Reading a nanobody interface through its substitutions

The target is a DUF2218 domain-containing protein from Mycobacteriales: MTHTVESVAVVQLDRAARYGKQLVSHLGRRTGSDWSQDDGSGWIDLDGGRATVAVENDGLALRLEAPHEDLDRLENVLGGHLARFVAVPAFSVVWTRSDNTAGSRQQNA

The starting binder is a nanobody of 114 residues: QVQLVESGGGLVQAGGSLRLSCAASGSIVSIYSMGWYRQAPGKQRELVAAIFGDGYILYADSVKGRFTLSRDNAKNTVYLQMNSLKPEDTAVYYCNVANYSEYWGQGTQVTVSS

Predicted complex (target, then binder):
């Protein structure tokens, strides 16, 4: 029996729409994605899960839904790529999960 | 300096209801991502519910169907309506601006007796 868990991360960053579009376009190349410029948001089909990326105030909200066993991998895919795109020291992405298991962290050196 | 003030906690019997409020004070800034967390004695703080800028609401699995989060943007306030309360909901409830602030409010105690 497979059930999904939601995992979310909210980050502050300048040019959030630019990075959000970049993230959605890059990760959705093989499996599907869309970015709405008017909404400042998009979605990504991921192997085993589904993500939403949205501009929120002065940052990005990342939302991920996947089976529990895929969450660590997919959190690292989303957060790791975003951290590399932003490329600012100490920038980090920290995940919080709906089942209250510990979410992962991705951080630049 | 932004301050978060929780209110509405109290003692209630199992099956009862409470409504918590979290008001942000300080500079007038629209606060889009706000959430409720709770911590029982000897346990780690855990997510209860969070609302995002686009209106999407995330609930922890343990409270889905019983708790409802809402927001009044004009007052920079979020509300947590807690229905069908259980003794395991007993905790100090904190609000936080999700991932935008390291500051936590003072918390409001919710005690559910059997």
């Amino acid at each position: 029996m497979t059930h999904t868990v939601e995992s979310v991360a909210v980050v502050q960053l300048d040019r959030a729409a630019r990075y959000g579009k970049q993230l959605v376009s890059h990760l959705g190349r093989r499996t599907g994605s869309d970015w709405s410029q008017d909404d400042g948001s998009g979605w990504i089909d991921l192997d085993g899960g589904r993500a939403t990326v949205a501009v929120e105030n002065d940052g990005l909200a990342l939302r991920l839904e996947a089976p529990h066993e895929d969450l660590d991998r997919l959190e690292n895919v989303l957060g790791g790529h975003l951290a590399r795109f932003v490329a600012v020291p100490a920038f980090s992405v920290v995940w919080t999960r709906s089942d209250n298991t510990a979410g992962s962290r991705q951080q630049n050196a | 300096q932004v301050q978060l003030v929780e209110s509405g906690g109290g003692l209630v019997q199992a099956g009862g209801s409470l409504r918590l409020s979290c008001a942000a004070s300080g500079s007038i800034v629209s606060i889009y991502s706000m959430g409720w967390y709770r911590q029982a004695p000897g346990k780690q703080r855990e997510l209860v519910a969070a609302i995002f800028g686009d209106g999407y609401i995330l609930y922890a699995d343990s409270v889905k169907g019983r708790f409802t989060l809402s927001r009044d943007n004009a007052k920079n306030t979020v509300y947590l309506q807690m229905n069908s309360l259980k003794p395991e909901d007993t905790a100090v409830y904190y609000c936080n601006v999700a991932n935008y602030s390291e500051y936590w409010g003072q918390g409001t105690q919710v005690t559910v007796s059997s």

The site lies on target strands and neighbouring loops, where nonpolar Val8, Val10 and Ala61 are accompanied by charged Glu6, Glu56 and Arg63. The nanobody's three binding loops, CDR1, CDR2 and CDR3, cover this area, while its framework reaches target Thr96, Ser98 and Asn100. Numbering is sequential along each chain and follows no antibody scheme.

All structures and outcomes here are computed predictions, without experimental confirmation. Each variant makes one substitution in the parent, the best binder so far.

Binder Ile31, in CDR1, has no steady contact with the target. How does Ile31→Lys fare compared with the parent?

Result: It is predicted to fare better and becomes the parent. Lys31 hydrogen bonds to the backbone of target Asp39, and its own backbone pairs with that of target Asn57. A flexible polar side chain probably suits this edge better than a branched hydrocarbon.

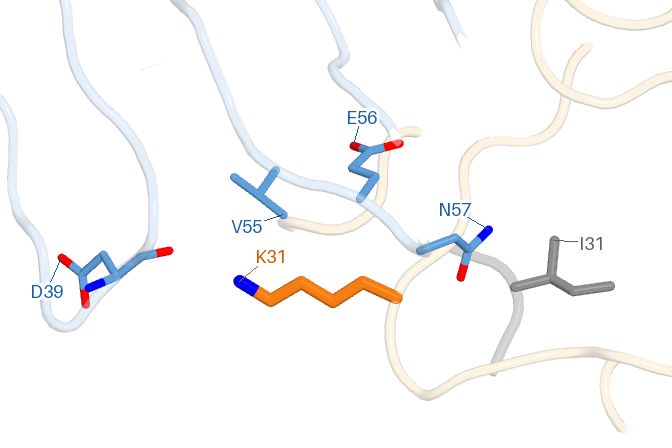
Ile31→Lys near target Asp39 and Asn57, with the old binder laid onto the new pose, the old side chain gray, the new one orange and target residues blue. Each close-up shows one of several predicted models, with close polar atoms joined by dashes; the text goes by what most predictions agree on, which may be fewer bonds.

The backbone of binder Gly53, in CDR2, hydrogen bonds to target Glu56. Is the interaction likely to be reinforced by Gly53→Ser?

Result: No, it is predicted to be greatly undermined, and Gly53 stays. The variant cannot be placed reliably, so no contacts explain the loss. In this parent, a side chain may be hard to accommodate beside target Glu56.

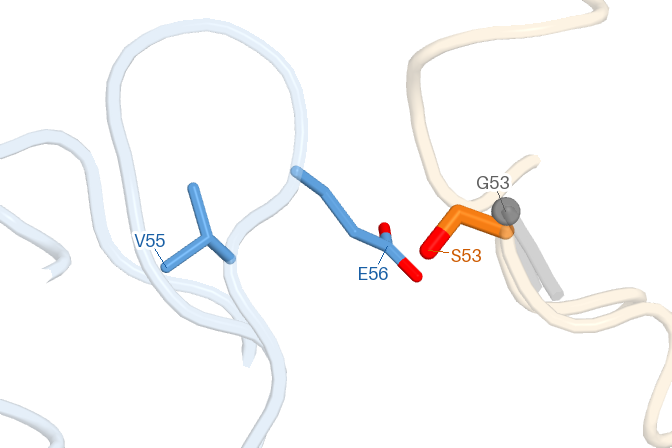
Gly53→Ser laid onto the parent's pose, with target Val55 and Glu56.

Binder Asp54, in CDR2, forms a salt bridge with target Arg63. How should Asp54→Asn be ranked against the parent?

Result: Far below it in predicted binding. Asn54 rests against target Glu56, the salt bridge disappears, and binder Lys31 loses both hydrogen bonds. New bonds elsewhere, including one from binder Tyr56 to target Arg63, do not compensate. Asparagine has nearly the shape of aspartate, which suggests that the charge matters.

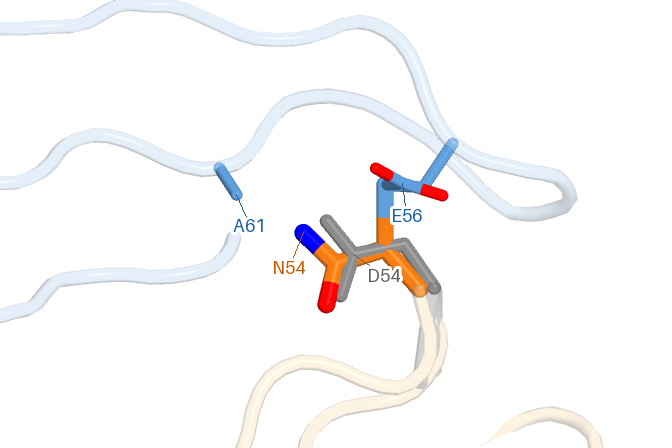
Asp54→Asn with target Glu56 and Ala61, the old binder laid onto the new pose.

The parent retains Asp54 and its pairing with target Arg63. Does Asp54→Leu help, hurt or make no difference?

Result: It hurts predicted binding and is dropped. The binder shifts, Leu54 only grazes target Ala54 and Val55, and CDR1 loses hydrogen bonds from Lys31 and Ser33. Despite some new contacts elsewhere, a nonpolar side chain seems unable to replace the charged anchor.

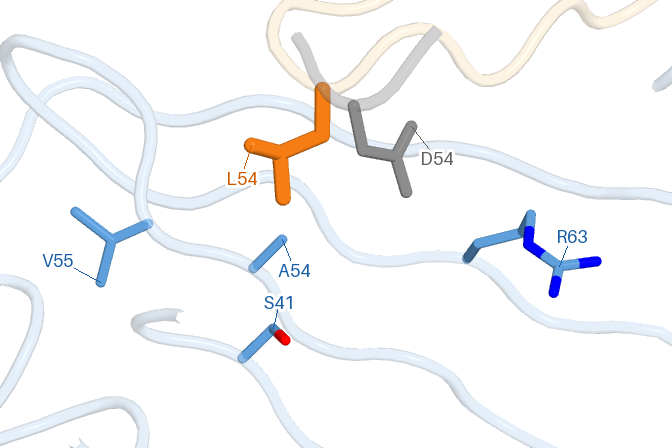
Asp54→Leu with target Ser41, Ala54, Val55 and Arg63.

Binder Leu58, in CDR2, lies against target Glu6 and Val8. Is Leu58→Arg likely to gain or lose affinity?

Result: It is predicted to lose a great deal, and Leu58 stays. No dependable pose emerges. Although arginine could in principle pair with target Glu6, its length and charge may fit poorly against nonpolar Val8 next to it.

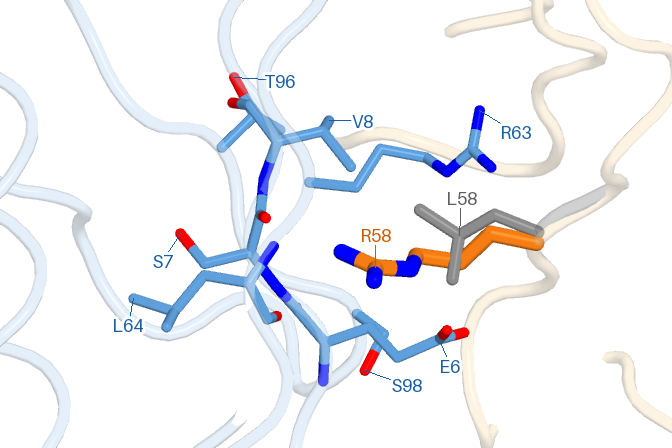
Leu58→Arg laid onto the parent's pose, with target residues including Glu6, Val8 and Arg63.

Binder Tyr100, in CDR3, covers target Val10, Val11 and Gln12. Does Tyr100→Val sacrifice binding strength?

Result: Yes, predicted strength is sacrificed, so Tyr100 stays. Val100 only brushes target Gln12, and binder Lys31 loses its bond to target Asp39. Valine is probably too short to span the surface that the aromatic ring covers.

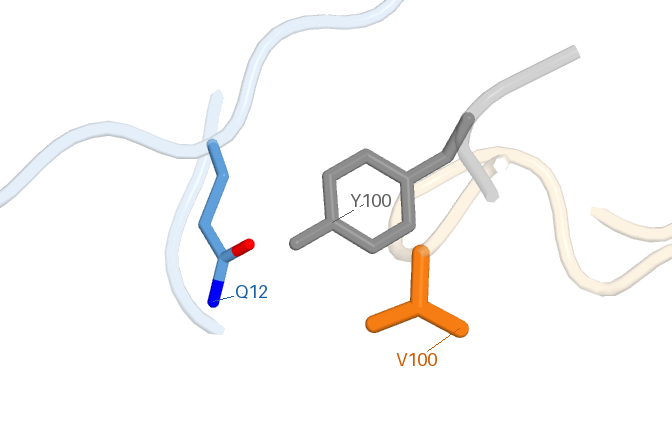
Tyr100→Val with target Gln12, the old binder laid onto the new pose.

Binder Leu58 still meets target Glu6 and Val8. How does Leu58→Trp fare compared with the parent?

Result: It fares far worse in the prediction and is set aside. Its placement is too uncertain for contacts to be read. Tryptophan is largely nonpolar, like leucine, so the bulk of its fused rings is a plausible problem.

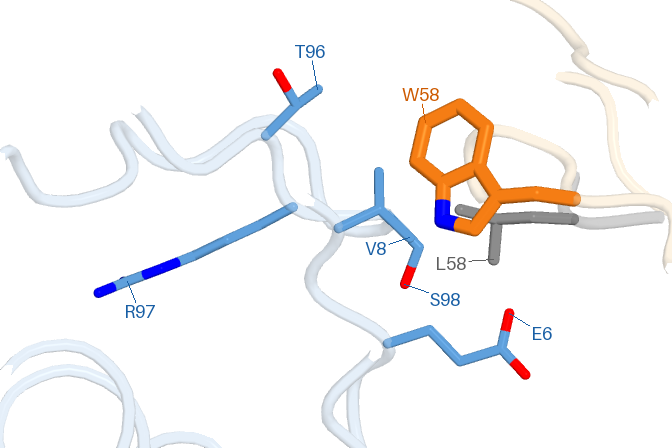
Leu58→Trp with target Glu6, Val8, Thr96, Arg97 and Ser98.

Binder Asp54 offers a negative charge to target Arg63. Is the interaction with the target likely to be reinforced by Asp54→Phe?

Result: No, it is predicted to be undermined, and Asp54 stays. Phe54 settles on target Ala54, binder Phe52 trades target Ala61 for Val10, and binder Lys31 loses both hydrogen bonds. Asparagine, leucine and phenylalanine differ widely, so the missing salt bridge is the likeliest shared cause.

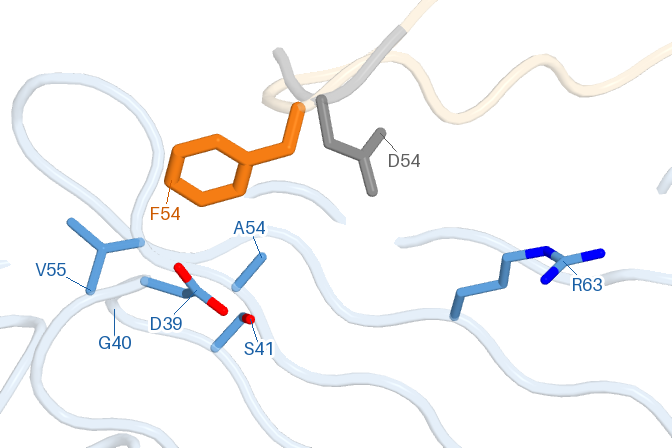
Asp54→Phe with target residues including Asp39, Ala54 and Arg63.

Binder Tyr56, in CDR2, hydrogen bonds to target Glu6 and lies against both Glu6 and Arg63. How should Tyr56→Leu be ranked against the parent?

Result: Far below it in predicted binding, with no trustworthy pose, so Tyr56 stays. Leucine lacks both the hydroxyl and the flat ring. Either could matter beside these charged residues, and this variant cannot separate them.

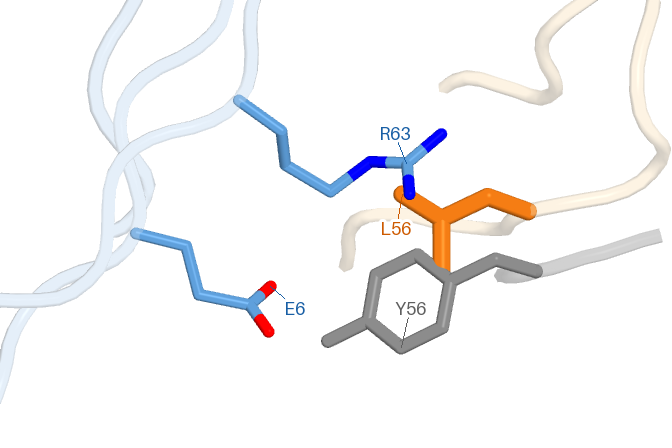
Tyr56→Leu with target Glu6 and Arg63.

Binder Tyr32, in CDR1, makes only glancing contact with target Glu56 and Asn57. Is Tyr32→Val helpful, harmful or neutral?

Result: Neutral in the prediction, and the parent is unchanged. Val32 sits against target Asn57, while binder Lys31 loses its bond to target Asp39. The gain and loss may roughly cancel.

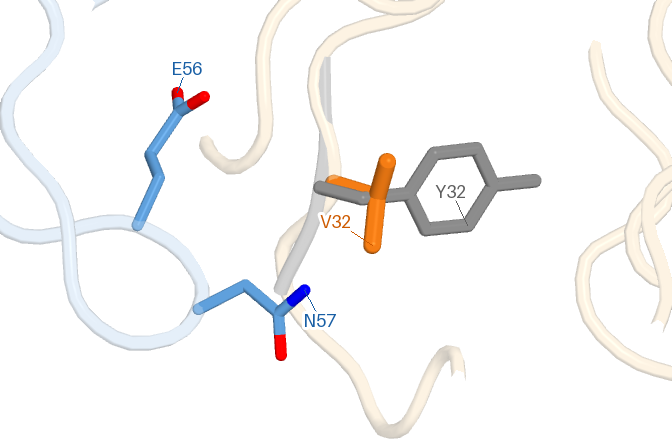
Tyr32→Val with target Glu56 and Asn57.

Binder Ser33, in CDR1, hydrogen bonds to target Glu56 through both its backbone and its hydroxyl. Is Ser33→His likely to gain or lose affinity?

Result: It is expected to lose affinity and is not kept. His33 touches target Val10 but makes neither bond to Glu56, and binder Lys31 loses its bonds too. Binder Asp54 also ends up near target Glu56, bringing like charges together. The larger ring probably disrupts this polar network.

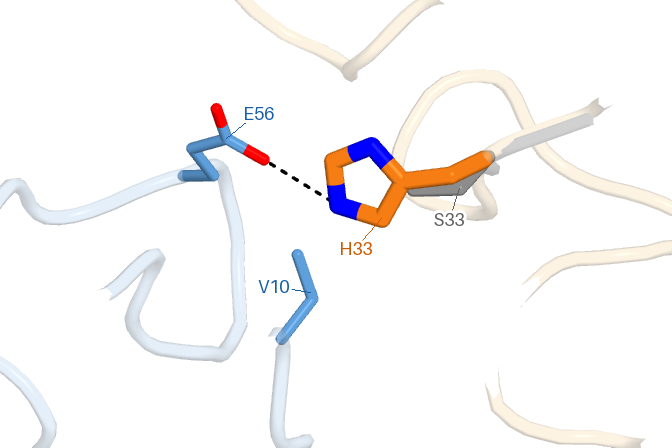
Ser33→His with target Val10 and Glu56, the old binder laid onto the new pose.

The parent still holds target Glu56 through the backbone and hydroxyl of its Ser33. Does Ser33→Thr sacrifice binding strength?

Result: No, predicted strength improves, and this variant becomes the parent. Thr33 keeps both bonds. Binder Asp61 gains a hydrogen bond and packing with target Ser98, and binder Asn99 meets target Val10. Threonine preserves the hydroxyl and adds a methyl group, which may steady the loop without crowding it.

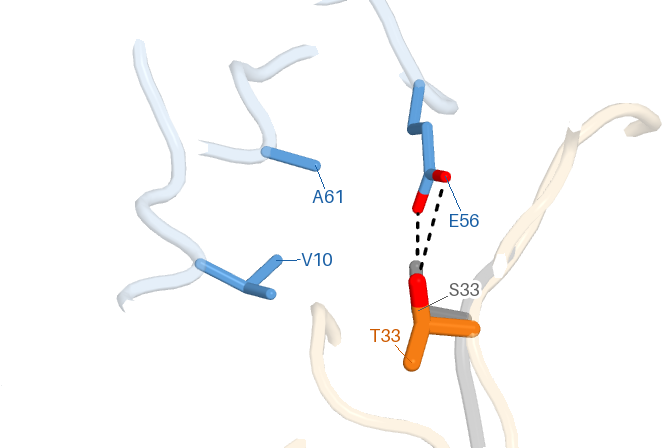
Ser33→Thr with target Val10, Glu56 and Ala61.

Next door, binder Tyr32 still only skims target Glu56 and Asn57. How does Tyr32→Leu fare compared with the parent?

Result: It is predicted to fare far worse, so Tyr32 stays. Leu32 rests on target Asn57, and binder Asp61 loses its newly gained contacts with target Ser98. These changes do not readily explain so large a drop, given that valine also touches target Asn57 and is tolerated in the previous parent.

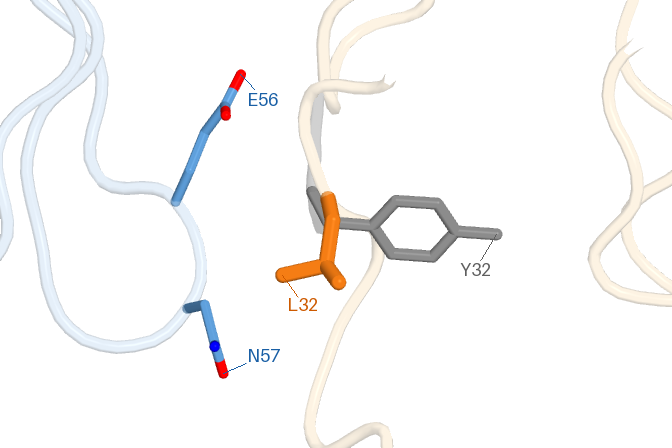
Tyr32→Leu with target Glu56 and Asn57.

Binder Leu58 contacts target Glu6 and Val8 in this parent too. Is the interaction likely to be reinforced by Leu58→Pro?

Result: No, it is predicted to be severely undermined, and the variant is dropped. It has no reliable pose. Proline restricts the backbone and removes an amide hydrogen, so it may distort this stretch of the nanobody.

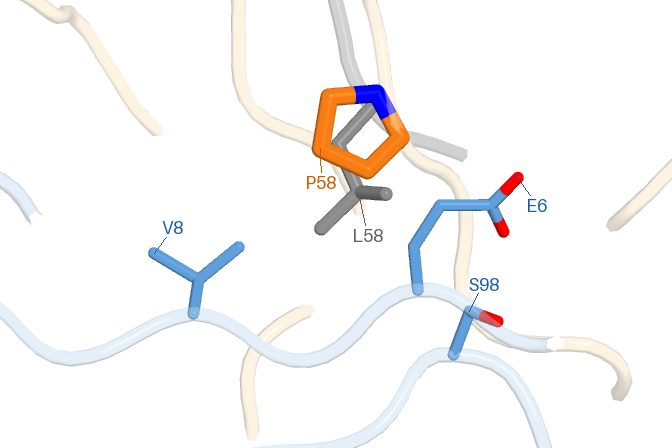
Leu58→Pro with target Glu6, Val8 and Ser98.

Binder Gly53 bonds through its backbone to target Glu56. How should Gly53→Ser be ranked against the current parent?

Result: About level with it in predicted binding, so Gly53 stays. Ser53 keeps the backbone bond and adds a side-chain bond and packing with target Glu56. Binder Tyr32 gains a bond to target Asn57, while binder Tyr56 loses packing against target Glu6. The earlier parent, in which this substitution does badly, differs only in having Ser33, so Thr33 appears to make it tolerable.

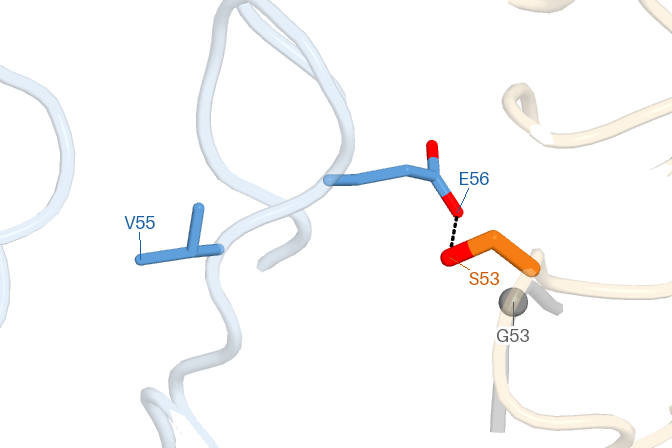
Gly53→Ser with target Val55 and Glu56.

Binder Ala98, in CDR3, touches target Val10. Does Ala98→Met help, hurt or make no difference?

Result: It helps predicted binding and is carried forward. Met98 reaches both target Val8 and Val10, and binder Tyr32 gains a hydrogen bond to target Asn57. The long, flexible side chain probably covers nonpolar surface beyond the reach of alanine.

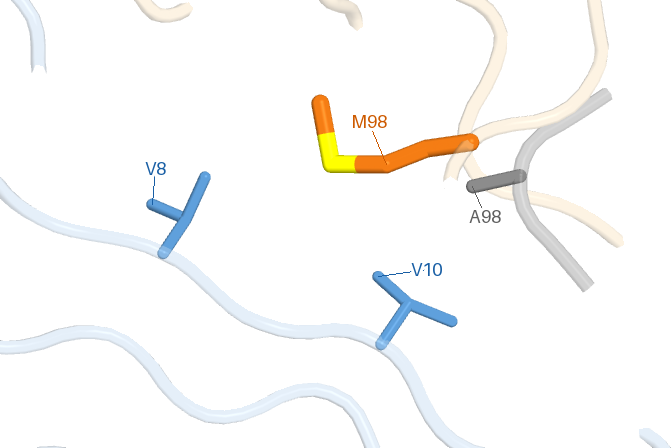
Ala98→Met with target Val8 and Val10.

Binder Leu58 continues to rest on target Glu6 and Val8. Is Leu58→Phe likely to gain or lose affinity?

Result: Likely neither, as predicted affinity holds, and Leu58 stays. Phe58 keeps both contacts and adds target Arg97 and Ser98. Target Asn100 gains a bond with binder Glu46 but loses one with the backbone of binder Leu47. A single nonpolar ring seems to fit, although arginine, tryptophan and proline are tested in earlier parents, which limits the comparison.

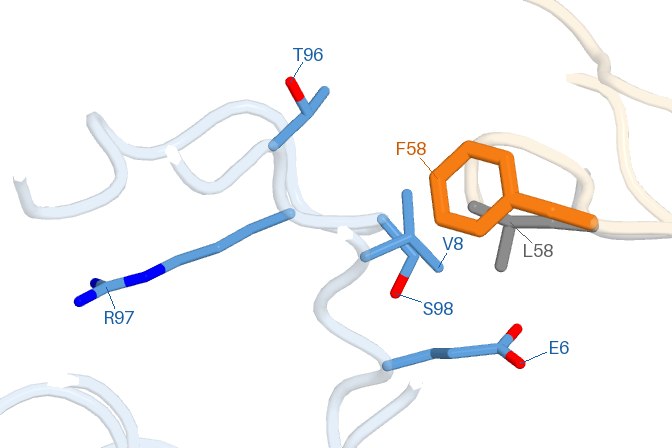
Leu58→Phe with target Glu6, Val8, Thr96, Arg97 and Ser98.

The best design overall is Ile31→Lys + Ser33→Thr + Ala98→Met. It is predicted to bind far better than the starting nanobody, and its interface is modelled with confidence.

Its sequence is: QVQLVESGGGLVQAGGSLRLSCAASGSIVSKYTMGWYRQAPGKQRELVAAIFGDGYILYADSVKGRFTLSRDNAKNTVYLQMNSLKPEDTAVYYCNVMNYSEYWGQGTQVTVSS

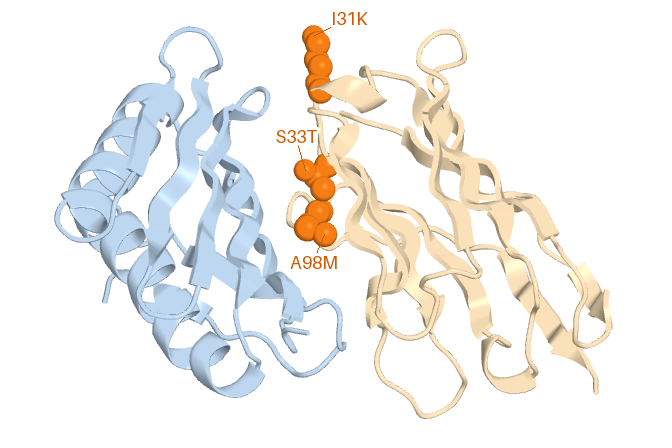
The final complex, with the target pale blue, the binder pale orange and the side chains from Ile31→Lys + Ser33→Thr + Ala98→Met as orange spheres.

The predictions favor a binder that covers the target's nonpolar patch and satisfies the charges around it. In CDR3, they favor a long nonpolar Met98 over target Val8 and Val10, and a large side chain such as Tyr100 at target Gln12. In CDR2, they favor negative Asp54 against target Arg63, the ring and hydroxyl of Tyr56 at target Glu6, and leucine or phenylalanine at position 58. Binder Phe52, Asn99 and the framework also make contacts, though no variant tests them.

In CDR1, the predictions favor a small hydroxyl-bearing residue at position 33 for target Glu56, preferably threonine. They also prefer lysine to isoleucine at 31, although in the final model it only rests against target Asn57, without its earlier hydrogen bonds.

On the binder, they argue against removing the charge at 54, leucine at 32 or 56, histidine at 33, valine at 100, and arginine, tryptophan or proline at 58. Glycine is the safer choice at 53, where serine is tolerated only alongside Thr33.